# Reading a minibinder's interface with a glutaredoxin domain

The binder covers a mostly helical patch of its target, a glutaredoxin domain-containing protein from Candidatus Methanomethylicaceae. The patch centres on a phenylalanine, flanked by a lysine and an arginine, with glutamates along one edge.

Target sequence: MDFLRSLDKPLMQDGKCGEKMGKIKLYKSPSCTRCPIAKFILSRVLVTMGLEYEDLVEEKDTEKDSEAMAELLMLDCDKTPVIKLGDVLIKEEETLVERIVREGIENWIAAGRPE

Starting binder, 77 residues: GPSVIRRFFELMASSERLQEYYERIDTAYEEEGSVEGALDLFAELVKDYPQHLDLIRDFIREVFGDNYVKKFLERLQ

Structure prediction before any mutation:
């Protein structure tokens, strides 16, 4: 209850100065028929964890945004969908398996949501 | 307020009957790979629960895209 007092606010910091948590990157395209399925599964996993898709996911359209396509190619991928969780990639048909997506996100959260 | 995605999944979880619709939609989409089958079931859901039309339409737009909203609405005529 002491942290509710305005005049004596505890300096309870998590011990990490100014570090930002990363976002999930979903690489997708309008012509990609698997991409809506991947988004549906990703959305469900996040909601069941009490998380907000719009706060955590950065959608990257590889047909509309040439930088998104360049990013995908630098990851040694040339097809969508791809879910990037820091250094971990969930690719194409793997994005359609809820257990793989859920475990990837659980590990990403446990690692502190790395960029 | 709450996002369309969150509102959709909360709605689907709110009763056993809506959960049954959700499971049928999920099966059609994930196991059969049939967006058309999922749209048929979304239409059945909205005919049963017309008060949810706006949310279901917006969810379809958000996840599946504008083309599928048109196809969904055609099923409601």
């Amino acid at each position: 209850m002491d942290f509710l007092r305005s005049l004596d606010k505890p300096l309870m910091q998590d011990g990490k100065c100014g570090e930002k948590m990363g976002k999930i990157k979903l690489y997708k395209s309008p012509s990609c028929t698997r991409c809506p399925i991947a988004k549906f599964i990703l959305s469900r996993v996040l909601v069941t964890m009490g998380l907000e898709y719009e706060d955590l996911v950065e959608e990257k359209d590889t047909e509309k945004d040439s930088e998104a396509m360049a990013e995908l190619l630098m990851l040694d991928c040339d097809k969508t969908p791809v879910i990037k969780l820091g250094d971990v990639l969930i690719k194409e048909e793997e994005t359609l398996v809820e257990r793989i997506v859920r475990e990837g996100i659980e590990n990403w959260i446990a690692a502190g949501r790395p960029e | 307020g709450p996002s369309v995605i969150r509102r959709f999944f909360e709605l689907m979880a709110s009763s056993e009957r809506l959960q049954e619709y959700y499971e049928r939609i999920d099966t059609a989409y994930e196991e059969e790979g049939s967006v058309e089958g999922a749209l048929d079931l979304f239409a059945e859901l909205v005919k049963d629960y017309p008060q949810h039309l706006d949310l279901i339409r917006d969810f379809i737009r958000e996840v599946f895209g504008d083309n599928y909203v048109k196809k969904f609405l055609e099923r409601l005529q």

Binder residues Phe9, Tyr22, Tyr29, Phe59 and Val63 surround target Phe40, while Asp26 and Glu30 pair with target Arg44. Below, residues belong to the binder unless marked as the target's.

All structures and outcomes are computed predictions, with nothing measured in a laboratory. Each mutant is made from and compared with the baseline, the best design so far, and its changes carry forward only if it improves on that design.

## R6K+E62M+F64L

Q: How does R6K+E62M+F64L fare?

A: It is predicted to bind far worse. In the baseline, Arg6 and Glu62 form salt bridges with target Glu52 and Lys39, and Phe64 rests on target Pro36. Methionine cannot keep a salt bridge, but the mutant has no reliable placement to reveal the cause.

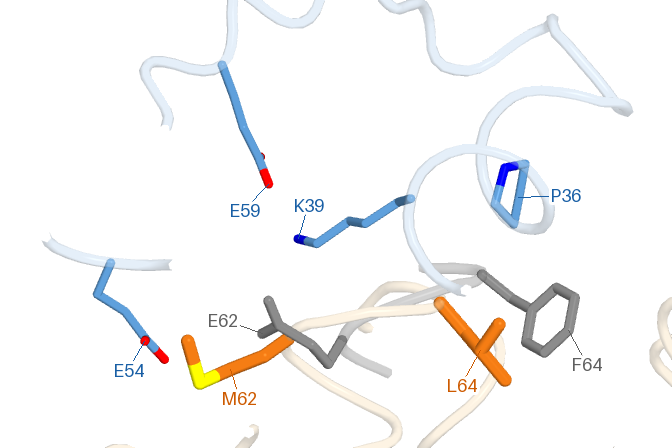
E62M and F64L near target Pro36 and Lys39, with old side chains gray, new ones orange and target residues blue. Each close-up shows one of several predicted models, with close polar atoms joined by dashes; some don't hold up in repeat predictions, and the text doesn't count them.

## R6H

Q: What does R6H do alone?

A: Predicted binding is worse. Arg6 pairs with target Glu52 and hydrogen-bonds to the backbone of target Leu51, whereas histidine only grazes the surface. It probably lacks the necessary reach and charge.

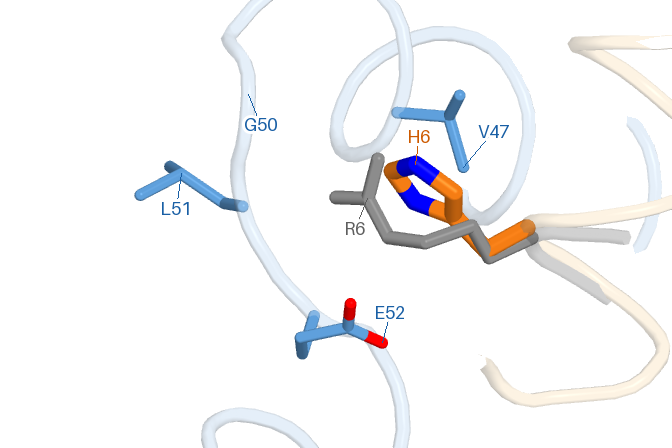
R6H beside target Val47, Leu51 and Glu52.

## I5Q+F64Y

Q: What follows from I5Q+F64Y?

A: Far worse binding is predicted. Ile5 lies against target Ser43 and Tyr53, and Phe64 against target Pro36. Added polarity may disturb this packing, though the mutant's position is uncertain.

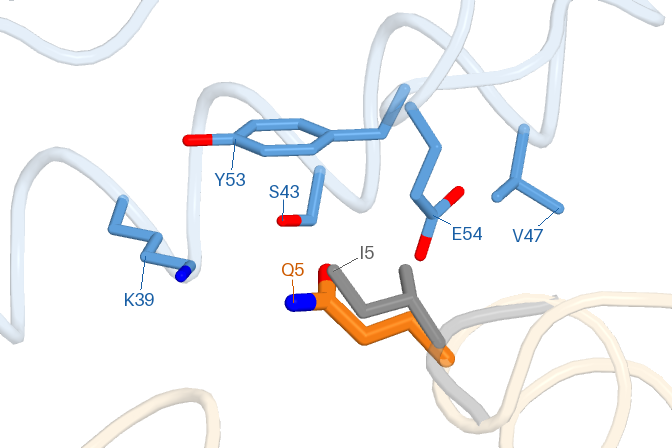
I5Q, overlaid on the earlier pose, near target Ser43 and Tyr53.

## S3H+F9Q+Y29R

Q: How does S3H+F9Q+Y29R compare?

A: This mutant is predicted to bind far worse. It replaces Ser3, a hydrogen-bond partner of target Glu54, and two rings touching target Phe40. Losing that nonpolar cover is a plausible cause, but the new contacts are unresolved.

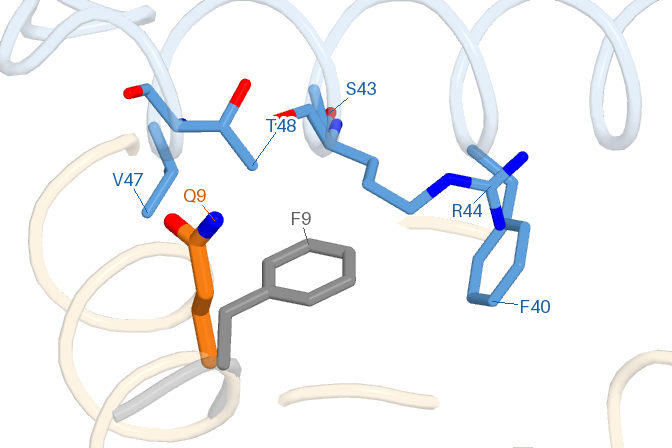
F9Q on the earlier pose, near target Phe40 and Val47.

## Y29Q+E30D+V63K

Q: What happens with Y29Q+E30D+V63K?

A: The prediction is far worse binding, with no dependable complex. Tyr29 and Val63 flank target Phe40, and Glu30 reaches target Arg44. Glutamine offers less nonpolar surface, aspartate is shorter, and lysine might repel target Lys39.

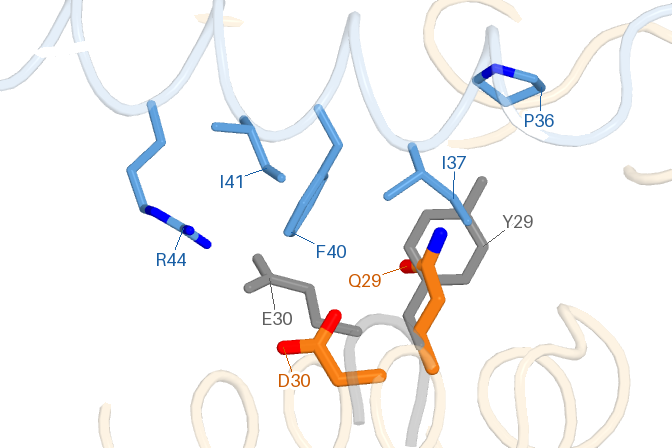
Y29Q and E30D on the earlier pose, near target Ile37, Phe40 and Arg44.

## S3N+F8W+E62Q

Q: Where does S3N+F8W+E62Q rank?

A: It is predicted to bind far worse. Glutamine removes the charge paired with target Lys39, asparagine alters the partner of target Glu54, and tryptophan enlarges a residue that only brushes target Phe40. Without a trustworthy structure, each remains a suspect.

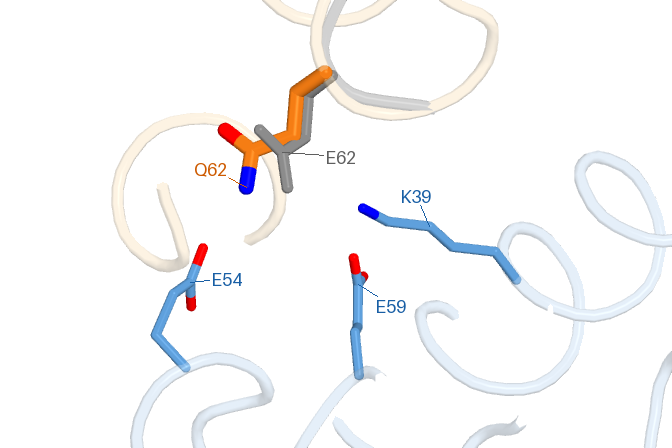
E62Q on the earlier pose, near target Lys39, Glu54 and Glu59.

## L41V

Q: What is the effect of L41V?

A: The mutant is predicted to bind far better and becomes the baseline. Neither leucine nor valine at this helix 3 position steadily touches the target. Elsewhere, Val35 gains packing against target Pro36 and Phe64 against target Phe40, while Glu62 loses its packing against target Lys39. The smaller side chain may let the binder's helices settle differently.

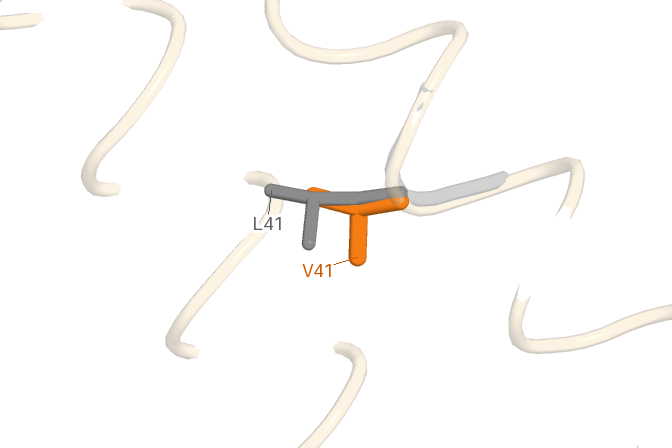
L41V, with the old binder laid onto the new pose and no target residue close enough to draw.

## S3L+Y22L+K70E

Q: How does S3L+Y22L+K70E fare?

A: Better binding is predicted, so all three changes carry forward. Leu22 still meets target Phe40 but lacks tyrosine's hydrogen bond to target Arg44. Position 3 only skims the target, and position 70 has no lasting contact. Glu62 no longer sits near target Glu59, perhaps easing repulsion, but the contacts do not clearly explain the gain.

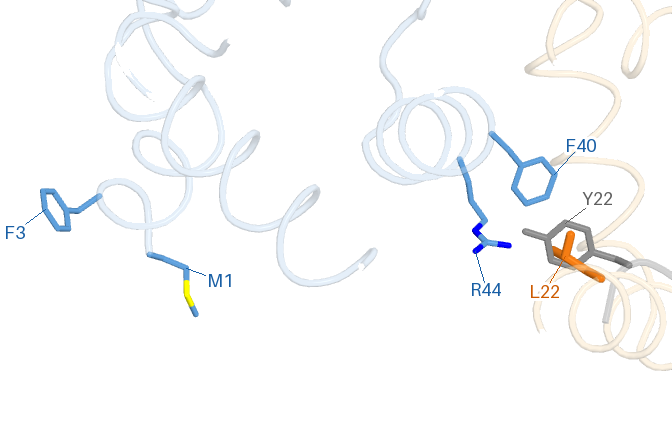
Y22L beside target Phe40 and Arg44.

## L22Y+Y29L

Q: What does L22Y+Y29L do?

A: It is predicted to bind better and becomes the baseline. On helix 2, Tyr22 recovers its hydrogen bond to target Arg44, and Leu29 keeps tyrosine's packing against target Ile37 and Phe40. Glu30 now engages target Ile41 and Arg44, although it nears the like-charged target Glu98. Either change could be responsible.

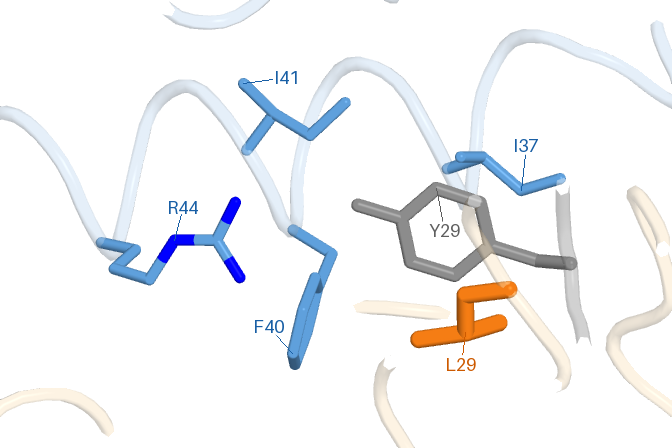
Y29L beside target Ile37 and Phe40.

## F59W+V63Q

Q: What comes of F59W+V63Q?

A: Predicted binding is far worse. On helix 4, Trp59 keeps contact with target Phe40, but Gln63 gives up valine's contact with that ring and hydrogen-bonds to target Ser43. Ile5, Leu29 and Phe64 also lose some packing, suggesting a poorer overall fit.

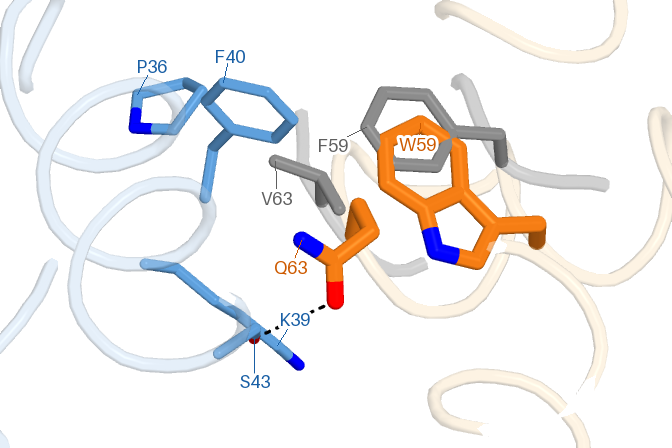
V63Q and F59W near target Lys39, Phe40 and Ser43.

## I5R+E30V+E74R

Q: How does I5R+E30V+E74R compare?

A: It is predicted to bind about equally well, so the baseline stays. Arg5 preserves isoleucine's packing and adds bonds to target Ser43 and Glu54, but approaches the positive target Lys39. Val30 still touches target Ile41, while positions 30 and 62 lose their salt bridges. Position 74 makes no steady contact. Gains and losses may cancel.

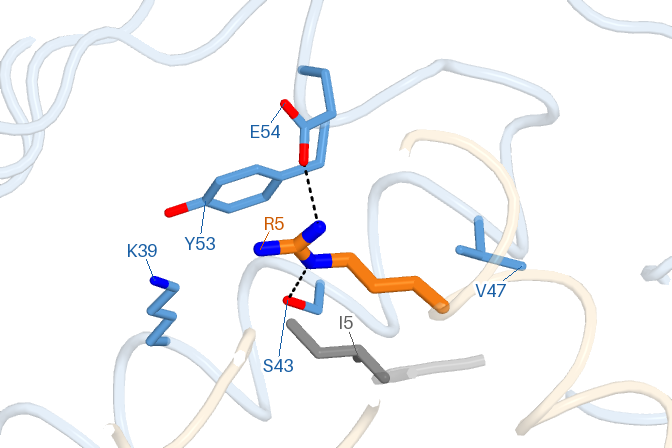
I5R near target Lys39, Ser43, Tyr53 and Glu54.

## I5W+R6H+E30L

Q: What happens with I5W+R6H+E30L?

A: Worse binding is predicted. His6 loses arginine's bonds, and Leu30 cannot pair with target Arg44. Trp5 leaves target Tyr53 and reaches target Phe40, which Phe9 and Tyr22 no longer cover, possibly through crowding. R6H was already unfavorable alone, so the others' share is unclear.

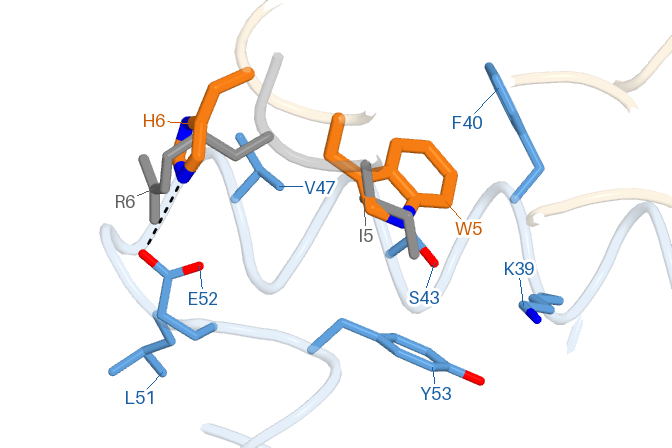
I5W and R6H near target Phe40, Val47 and Glu52.

## F8K+F9M+D26M

Q: Where does F8K+F9M+D26M rank?

A: It is predicted to bind far worse and cannot be placed reliably. The baseline's Phe9 spans target Phe40, Ser43, Arg44 and Val47, a site flexible methionine may fill poorly. Met26 forfeits the salt bridge to target Arg44, and Lys8 might unsettle helix 1.

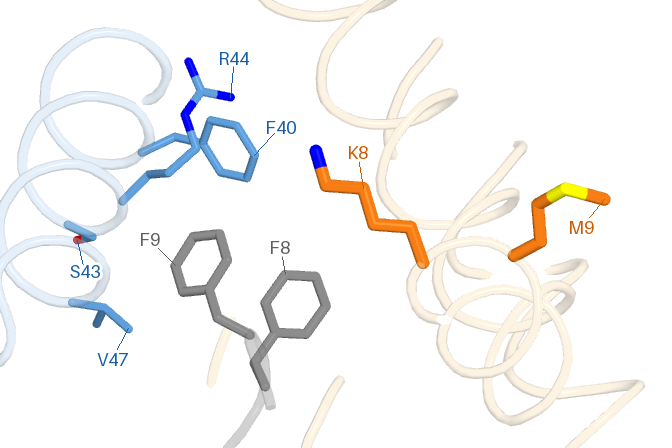
F9M and F8K on the earlier pose, near target Phe40 and Arg44.

## F9N+D26G+F64N

Q: What follows from F9N+D26G+F64N?

A: The prediction is far worse binding. Two rings that meet target Phe40 become small amides, and glycine removes a partner of target Arg44 while possibly loosening helix 2. No convincing complex emerges to distinguish these effects.

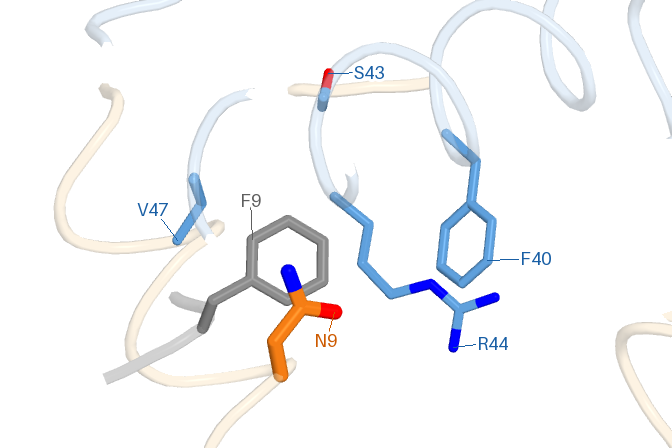
F9N beside target Phe40, Ser43 and Val47.

## R6H+V35W+V63Y

Q: How does R6H+V35W+V63Y fare?

A: This mutant is predicted to bind far worse. Val35 fits against target Pro36 and Ile37, and Val63 against target Lys39 and Phe40. Large rings may overfill these spaces, compounding the loss of Arg6, though the new arrangement is uncertain.

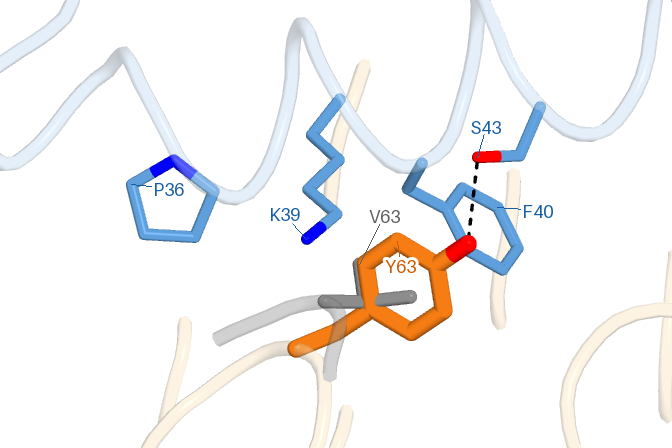
V63Y near target Lys39 and Phe40.

## F9W+F64Q

Q: What does F9W+F64Q do?

A: Far worse binding is predicted. Trp9 keeps most of phenylalanine's contacts and hydrogen-bonds to target Ser43. Gln64 stays on target Pro36 but leaves target Phe40. That loss, tryptophan's bulk, or both may be the cause.

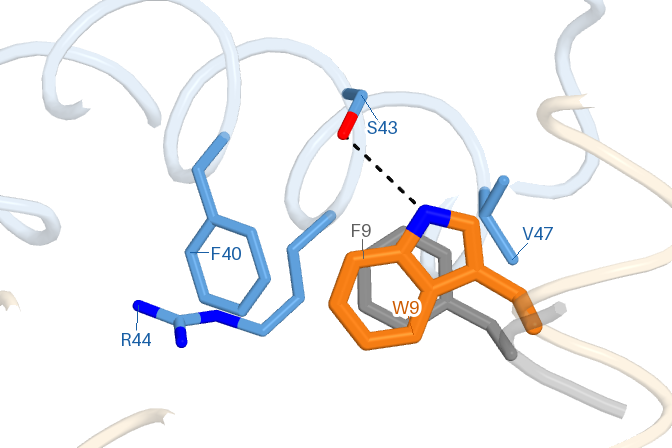
F9W beside target Phe40, Ser43 and Arg44.

## I5L+R6N+F9H

Q: What comes of I5L+R6N+F9H?

A: Predicted binding is far worse. Leu5 and His9 keep their predecessors' partners, and histidine adds a hydrogen bond to target Ser43. Asn6 rests on target Val47, abandoning target Leu51 and Glu52. Tyr22, Ile25 and Glu62 gain packing while Val35 and Phe64 lose some. Arginine's missing bonds and a more polar ring may outweigh the gains.

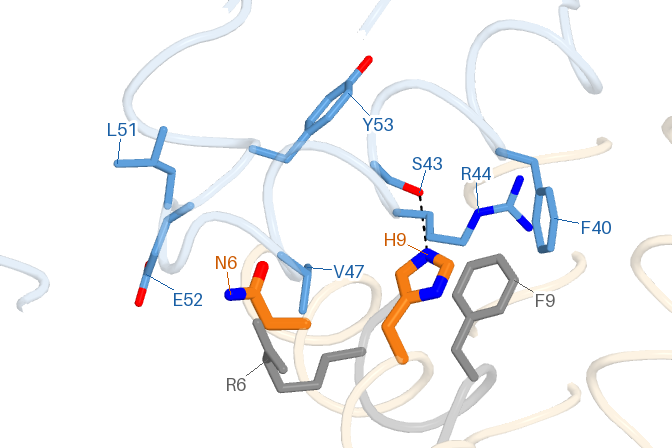
F9H and R6N near target Ser43, Val47 and Glu52.

## R6W+D26F+F64Y

Q: How does R6W+D26F+F64Y compare?

A: It is predicted to bind far worse, with no clear binding arrangement. Aromatic rings replace partners of target Glu52 and Arg44, and position 64, previously against target Pro36 and Phe40, gains a hydroxyl. The lost salt bridges plausibly contribute.

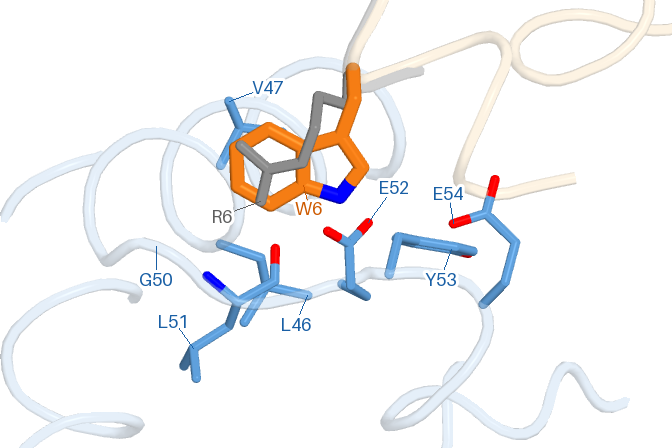
R6W on the earlier pose, near target Leu51 and Glu52.

## The best design: S3L+Y29L+L41V+K70E

With Tyr22 restored, four changes remain, and this design is predicted to bind far better than the start.

Final sequence: GPLVIRRFFELMASSERLQEYYERIDTALEEEGSVEGALDVFAELVKDYPQHLDLIRDFIREVFGDNYVEKFLERLQ

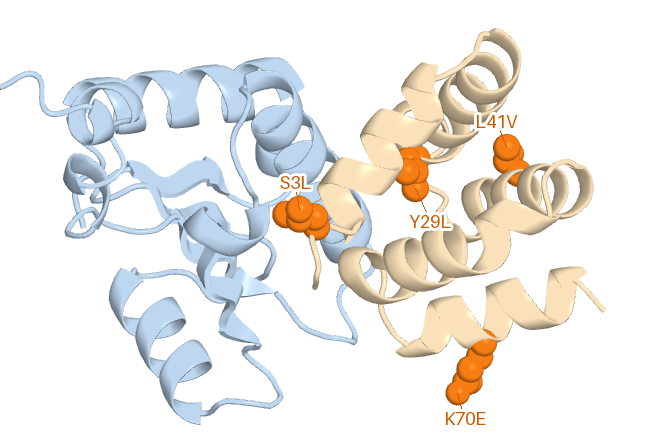
The final complex, with the target pale blue, the binder pale orange and side chains differing from the start as orange spheres.

## What this target wants

The predictions favor a nonpolar cradle for target Phe40, built from Phe9, Tyr22, Leu29, Phe59, Val63 and Phe64. Val35 extends it over target Pro36 and Ile37, and Ile5 over target Ser43 and Tyr53. Behind the interface, valine is favored over leucine at binder position 41, the only gain traced to a single change.

At the rim, they favor a long, positive Arg6 for target Leu51 and Glu52. The best design also sets acidic Asp26 and Glu30 against target Arg44, and Glu62 against target Lys39, although Glu30 appears replaceable in one combination.

The predictions argue against histidine at position 6. Less certainly, since these changes come in groups, they discourage replacing Phe9, Asp26 or Phe64, enlarging Val35, or making position 63 polar or bulky. An added hydrogen bond to target Ser43 does not appear to repay lost packing around target Phe40.